Changes to a minibinder against migration and invasion enhancer 1

A lone lysine supplied the only positively charged side chain in the site on migration and invasion enhancer 1, a surface that also included two glutamates, a pair of closely spaced cysteines and a hydrophobic C-terminal tail. All structures and binding effects described here were predicted by computation, and none was measured.

Target sequence: MSGEPGPTSEAPPPGEIEPGSGVRIVVEYCEPCGFEATYLELASAVKEQYPGIEIESRLGGTGAFEIEINGQLVFSKLENGGFPYEKDLIEAIRRASNGEPLEKITNSRPPCVIL

Starting binder, 94 residues: SEELARRIAEETRDTLRELREAIKEGASVEEIRMLISELIMNIADLIRLGREEEARKYFNELKDIVKDIKDEELRRKAEAFLSKFERAFLGGSN

Computed backbone of the complex, before any changes:
């Protein structure tokens, strides 16, 4: 008989402050538009930089790709005409984790291919 | 909002023209996929902005254009994707 341990958390090494702690990211996106690949790439880059960060997606309305950090909208595809760069989201997370004011991300890139 | 919609509509028309030329001139599969992705992004935005009739016009043009894609696998994928998109957002058209 083997006992099953519970799932392990993605904690940083002992004695270090976890970057990105206290930050929650929500991405709302249009699934029938094919935007899941873009979300997954973005989320993967964020998780690599900030292990254990709270990032999740929700199904959004037609054409949506909208990012909130701690309930504040920081990127809107409709407003910017494209998709966010990973580096800009990573910087926004750094600002949020330091208690700095969040600014809208204004640079955008083309979509990931959807086919 | 009106200015944004007008800009997106103009960009959509330009990208439709670009896609037609790309297919005619034998552009790479990757270039064609990118152009279709841009078109879907813009058409979805036009629907979101309340420009459904205009979005439907551009979408119907896109459906016709993808029939000319030379790569058979890409053509089939594009047609299947567009069918799903149409059912989700453009159903009930005349």
């Amino acid at each position: 008989m083997s006992g099953e341990p519970g799932p392990t958390s993605e904690a940083p090494p002992p004695g270090e402050i976890e970057p990105g702690s206290g930050v929650r990211i929500v991405v709302e996106y249009c699934e029938p538009c094919g935007f899941e690949a873009t979300y997954l790439e973005l989320a993967s880059a964020v998780k690599e930089q900030y292990p254990g960060i709270e990032i999740e997606s929700r199904l959004g309305g037609t054409g949506a790709f909208e990012i909130e950090i701690n309930g504040q909208l920081v990127f809107s595809k409709l407003e910017n005409g494209g998709f966010p760069y990973e580096k800009d989201l990573i910087e926004a997370i750094r600002r949020a984790s330091n208690g700095e004011p969040l600014e809208k991300i204004t640079n955008s890139r083309p979509p990931c291919v959807i086919l | 909002s009106e200015e944004l919609a007008r800009r997106i509509a103009e960009e959509t028309r330009d990208t439709l023209r670009e896609l037609r030329e790309a297919i005619k001139e034998g552009a790479s599969v990757e270039e064609i996929r990118m152009l279709i992705s841009e078109l879907i992004m813009n058409i979805a935005d036009l629907i979101r902005l309340g420009r459904e009739e205009e979005a439907r016009k551009y979408f119907n043009e896109l459906k016709d254009i993808v029939k000319d894609i030379k790569d058979e696998e890409l053509r089939r994928k594009a047609e299947a994707f567009l069918s799903k998109f149409e059912r989700a957002f453009l159903g009930g058209s005349n």

Helix 2 of the binder lay against the target's tail, Lys77, Leu78 and the Thr62 loop, while helix 4 covered the target segment from Cys30 to Gly34. Each step altered the reference, meaning the best design up to that point, and was compared with it.

Step 1. Here D45Y was examined, and predicted binding was greatly diminished. On helix 2, binder Asp45 had formed a salt bridge with target Lys77 and rested against target Leu78. Tyrosine only grazed Leu78, so the ring apparently offered little in exchange for the lost charge pair.

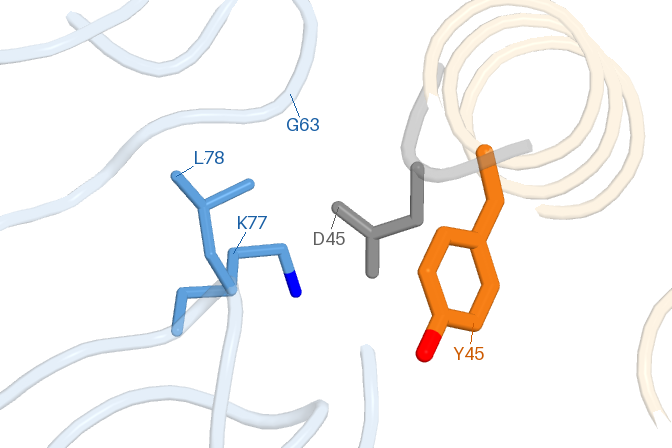
D45Y is shown with the old side chain in gray, the new one in orange, and target Gly63, Lys77 and Leu78 in blue. These views use one predicted model apiece and draw its polar contacts as dashes; only those that persist from model to model count as bonds in the text.

Step 2. The model suggested that K84E left affinity far lower than before. Binder Lys84, on helix 4, had paired with target Glu31, whereas glutamate found no lasting partner, plausibly because the two acids repelled each other. The salt bridge from binder Arg48 to target Glu66 also disappeared.

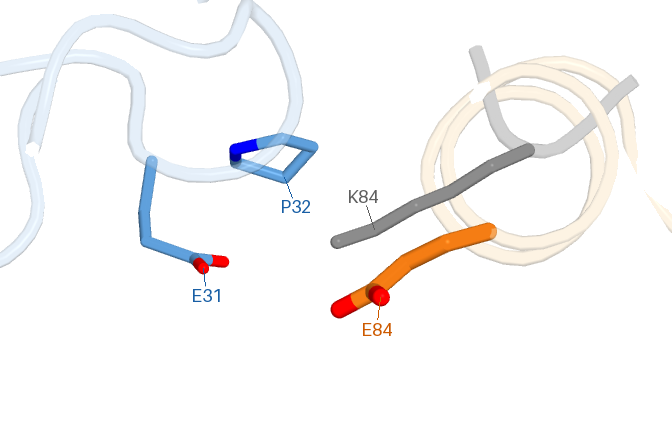
K84E is shown beside target Glu31 and Pro32.

Step 3. Computed affinity following A78W turned out lower. Binder Ala78, on helix 4, had scarcely reached target Leu115, while tryptophan lay against both Ile114 and Leu115 of the tail. Binder Ile36 lost its own contact with Leu115, however, suggesting that the large ring disturbed existing packing.

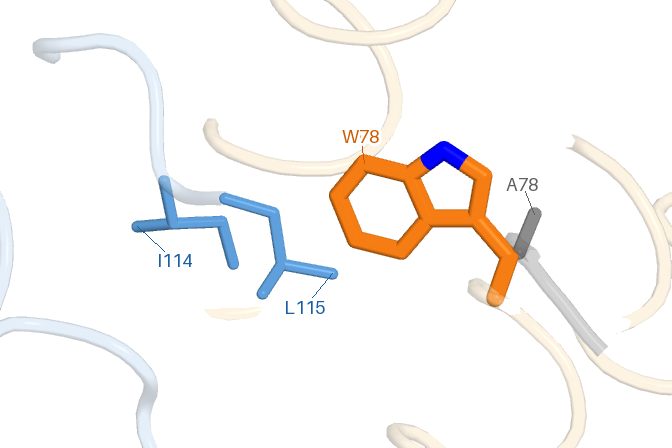
A78W is shown with target Ile114 and Leu115.

Step 4. Against the reference, F89P was predicted to lose on binding. Binder Phe89, on helix 4, had spanned target Cys30, Pro32, Cys33 and Thr62, but proline merely brushed Thr62. Removal of that broad nonpolar face was the likely cause, and proline may also have unsettled the end of the helix.

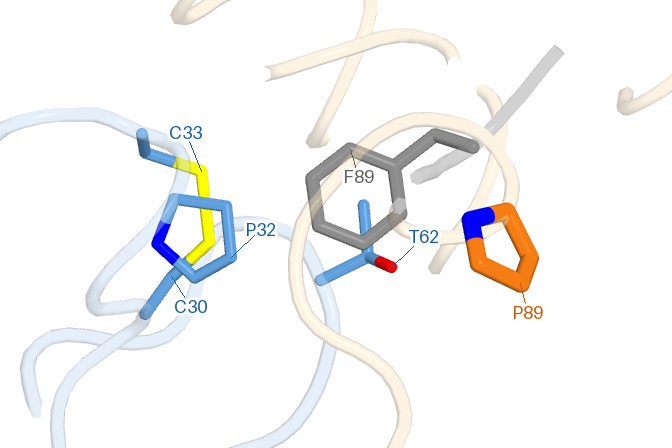
F89P is shown among target Cys30, Pro32, Cys33 and Thr62.

Step 5. Comparison of E38I+D45Y with the reference returned a prediction of worse binding. On helix 2, binder Glu38 had touched target Pro111, and binder Asp45 had engaged target Lys77 and Leu78. Neither replacement held a steady contact. The setback was smaller than with D45Y alone, perhaps because binder Met34 and Ser37 gained contacts with the target's tail.

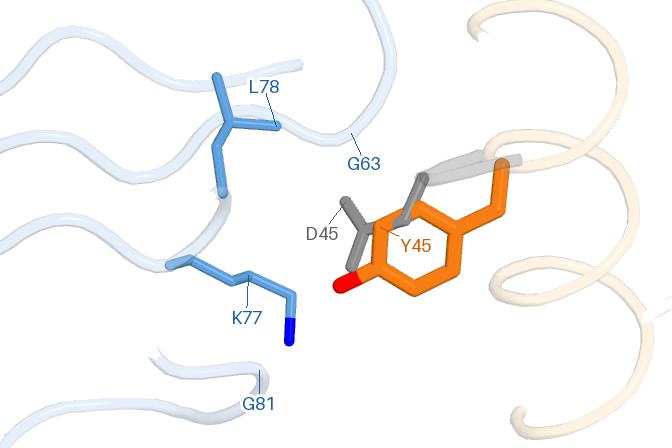
The D45Y change of this pair is shown with target Gly63, Lys77, Leu78 and Gly81.

Step 6. The binder bearing R33D outperformed the reference in predicted binding. Binder Arg33, on helix 2, had touched target Val113 and hydrogen-bonded to the backbone of target Leu115. Aspartate made both kinds of contact, adding packing against Leu115 and a hydrogen bond to the backbone of target Ile114. A short carboxylate can accept bonds from exposed backbone amides, which may explain its fit along the tail. R33D was carried forward.

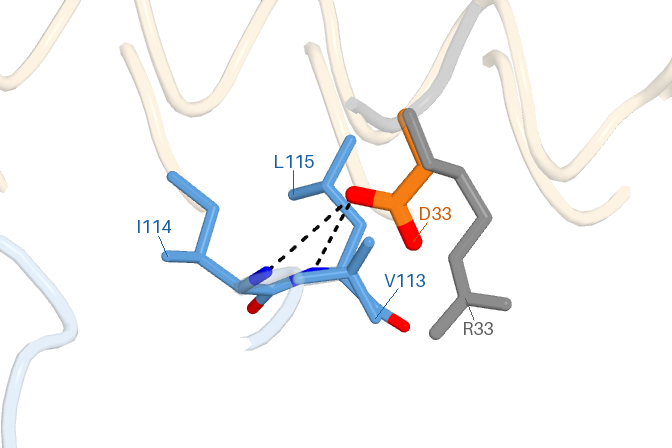
R33D is shown alongside target Val113, Ile114 and Leu115.

Step 7. D45Y was examined in the new reference, where it sharply reduced predicted binding. Binder Asp45 had still paired with target Lys77 and touched target Leu78. The variant could not be placed reliably on the target, so its contacts were unknown, although loss of the salt bridge remained a reasonable explanation.

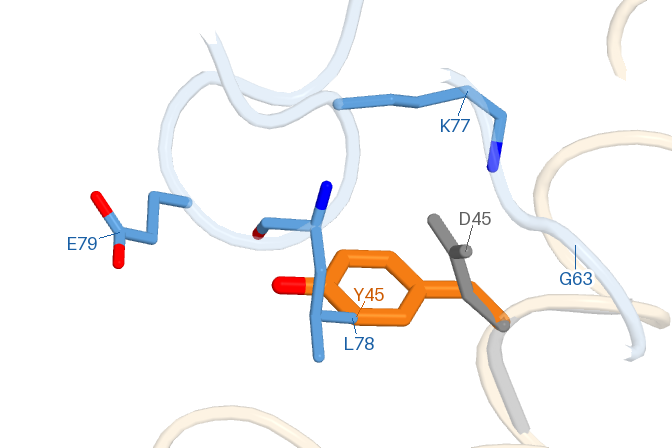
D45Y is shown with the variant laid onto the earlier design's pose, near target Gly63, Lys77, Leu78 and Glu79.

Step 8. Modelling indicated that M41A left affinity higher than before. Binder Met41, on helix 2, had contacted target Lys77, Gly81 and Pro111. Alanine instead met target Phe35 and made a backbone hydrogen bond with Lys77. The smaller side chain may have let the helix settle closer to the target. M41A joined R33D in the reference.

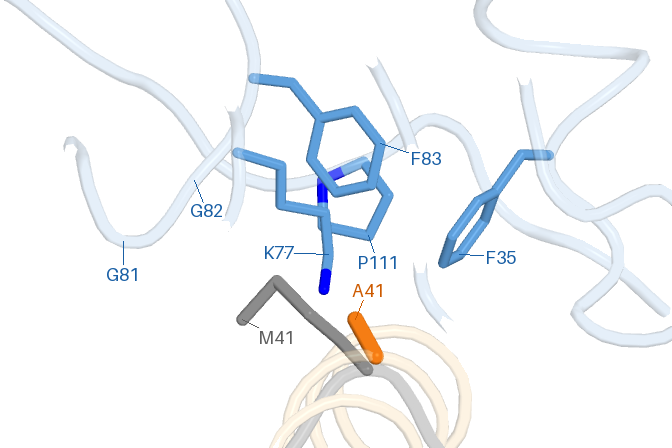
M41A is shown with target Phe35, Lys77, Gly81, Gly82, Phe83 and Pro111.

Step 9. Predicted affinity following E38M+F81L came out higher. On helix 2, binder Glu38 had only skimmed target Pro110 and Pro111, whereas methionine settled against both, a plausible match for their nonpolar rings. On helix 4, binder Leu81 kept the phenylalanine's contacts with target Cys33 and Gly34 but gave up those with target Ile114 and Leu115. Binder Val29 now reached Leu115, and binder Asp33 traded packing against target Val113 and Leu115 for contact with target Cys112 and a hydrogen bond to the Val113 backbone. Neither change could be credited alone, and both were carried forward.

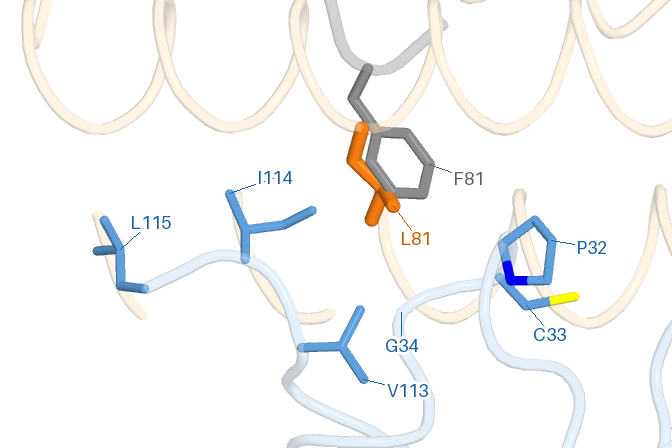
The F81L change of this pair is shown with target Pro32 to Gly34 and Val113 to Leu115.

Step 10. Set against the reference, L81A+F85V was expected to lose heavily on binding. Binder Leu81 had covered target Cys33 and Gly34, and binder Phe85, one turn along helix 4, had also touched Cys33. Ala81 made no stable contact, and Val85 hardly reached target Pro32. Shrinking both side chains probably uncovered this patch, though their separate effects were unresolved.

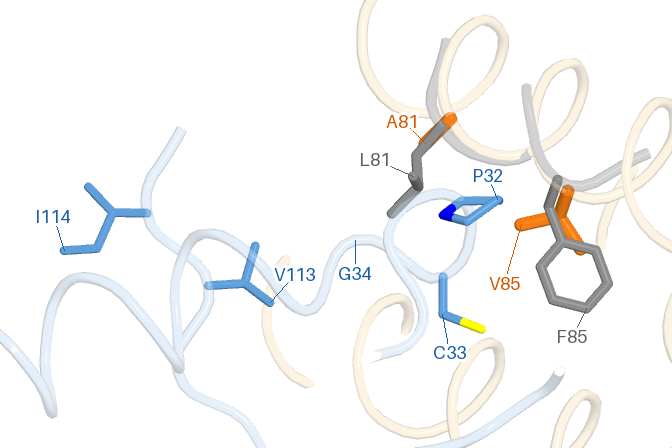
L81A+F85V is shown with target Pro32, Cys33, Gly34, Val113 and Ile114.

Step 11. For M34Y versus the reference, computed binding was far worse. Binder Met34, on helix 2, had lain against target Pro110 and Cys112, and tyrosine retained only Pro110. The tail contacts that binder Val29 and Asp33 had gained in step 9 were lost as well. A rigid ring may have followed the tail less well than flexible methionine.

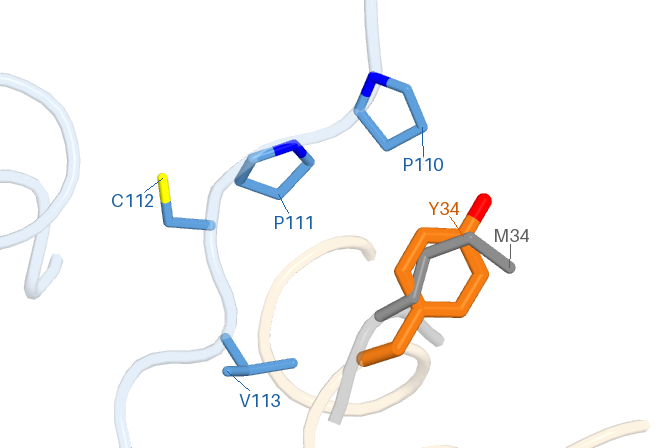
M34Y is shown beside target Pro110, Pro111, Cys112 and Val113.

Step 12. The binder carrying M34F fell far short of the reference in predicted binding. Like tyrosine, phenylalanine kept target Pro110 and lost target Cys112, with the same losses at binder Val29 and Asp33. This pointed to the aromatic ring, rather than the tyrosine hydroxyl, as the likely difficulty.

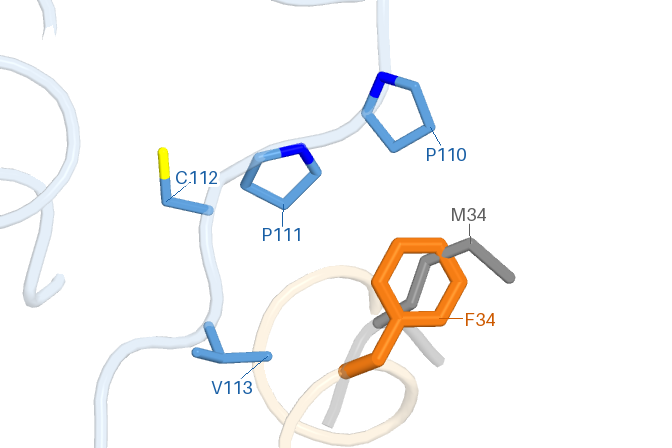
M34F is shown with target Pro110 through Val113.

Step 13. When I40W was examined, modelled binding was much diminished. Binder Ile40, on helix 2, had rested against target Cys33. Tryptophan kept that contact and added a hydrogen bond to the cysteine's backbone, but binder Val29 lost target Leu115, and binder Met34 and Ser37 lost target Cys112. Its bulk may have pushed the tail away from the helix.

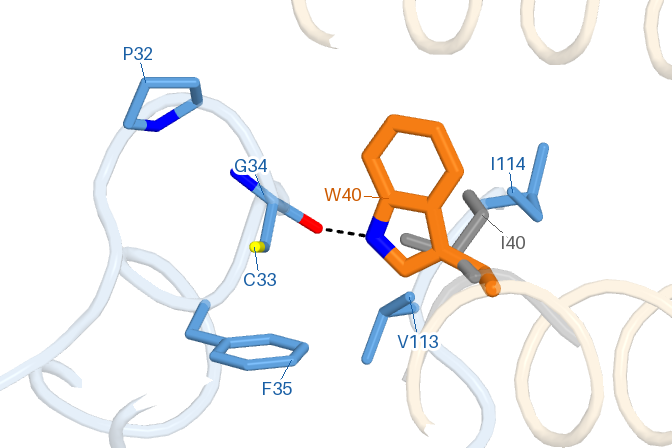
I40W is shown with target Pro32 to Phe35, Val113 and Ile114.

Step 14. The model suggested that I40S left affinity far below that of the reference. Serine also hydrogen-bonded to the backbone of target Cys33, but it lacked the isoleucine's packing, and binder Leu4 lost contact with target Leu78. Together with I40W, this implied that a medium-sized nonpolar side chain mattered more here than an extra hydrogen bond.

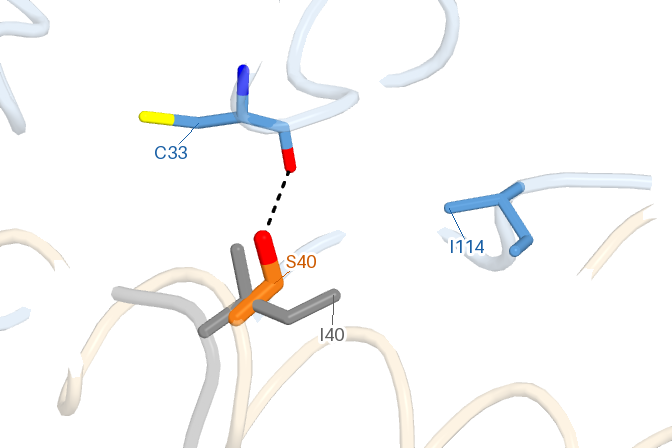
I40S is shown near target Cys33 and Ile114.

Step 15. Computed affinity after E30R turned out much lower. Binder Glu30, on helix 2, had made only glancing contact with target Cys112, and arginine was equally marginal at target Val113. Binder Val29 and Asp33 lost the tail contacts gained in step 9, but the contacts of position 30 itself did not explain so large an effect.

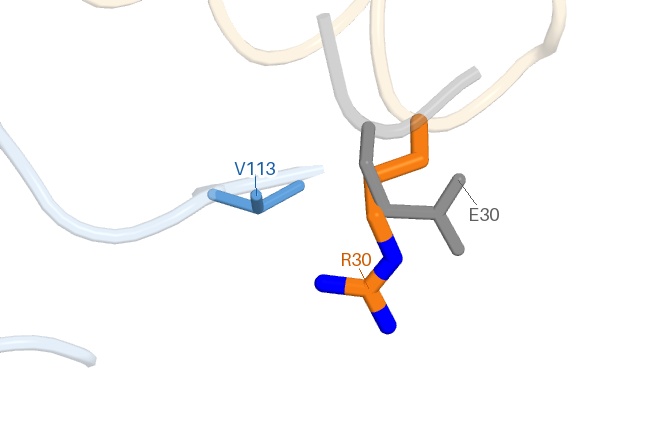
E30R is shown next to target Val113.

Step 16. Against the reference, D45I+R48M was predicted to lose on binding by a wide margin. On helix 2, isoleucine gave up binder Asp45's salt bridge with target Lys77 and its contact with target Leu78. Binder Arg48 had hydrogen-bonded to the backbone of target Thr62 and Gly63 and leaned on both residues and Leu78, whereas methionine only grazed Thr62 and Leu78. Removing the arginine's positive charge from near Lys77 apparently did not offset the lost polar contacts, although the two changes were not tested separately.

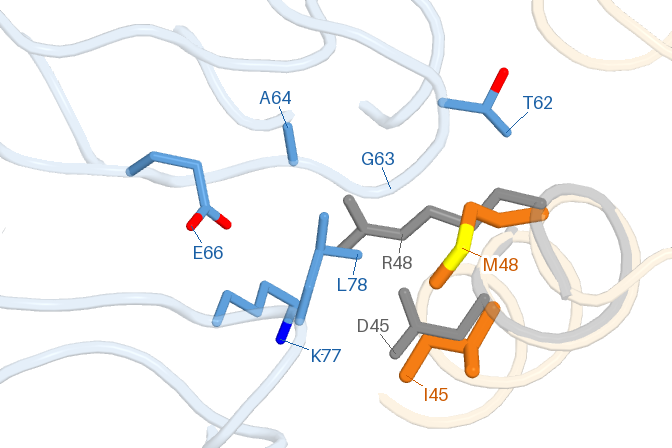
D45I+R48M is shown with target Thr62, Gly63, Ala64, Glu66, Lys77 and Leu78.

The best design overall was that of step 9, which carried R33D+E38M+M41A+F81L. It was predicted to bind far better than the starting binder, and its interface was modelled with confidence.

Final sequence: SEELARRIAEETRDTLRELREAIKEGASVEEIDMLISMLIANIADLIRLGREEEARKYFNELKDIVKDIKDEELRRKAEALLSKFERAFLGGSN

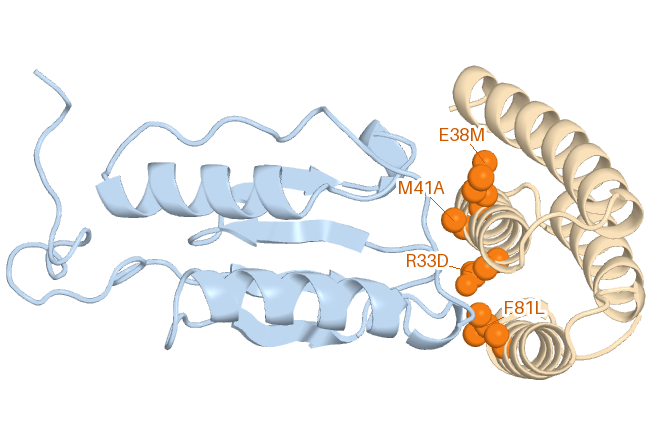
The whole final complex is shown with the target in pale blue, the binder in pale orange and the side chains that differ from the start as orange spheres.

The predictions favored a binder that met the target's charges with opposite ones, placing Asp45 against target Lys77 and Lys84 against target Glu31. The best design also kept binder Arg48 at the target's Thr62 loop, though its contribution was not isolated. Along the target's tail, the preferred arrangement had a short hydrogen-bond acceptor, binder Asp33, at the backbone and a flexible binder Met34 against target Pro110 and Cys112. A small alanine suited binder position 41, and binder Met38 and Leu81 were favored as a pair. Over target Cys30 to Gly34, the predictions favored a nonpolar cover formed by binder Ile40, Leu81, Phe85 and Phe89.

Binder changes to avoid, by the same predictions, were loss of the acid at 45, charge reversal at 30 or 84, aromatic rings at 34, tryptophan at 40 or 78, serine at 40, proline at 89, and shrinking 81 and 85 together.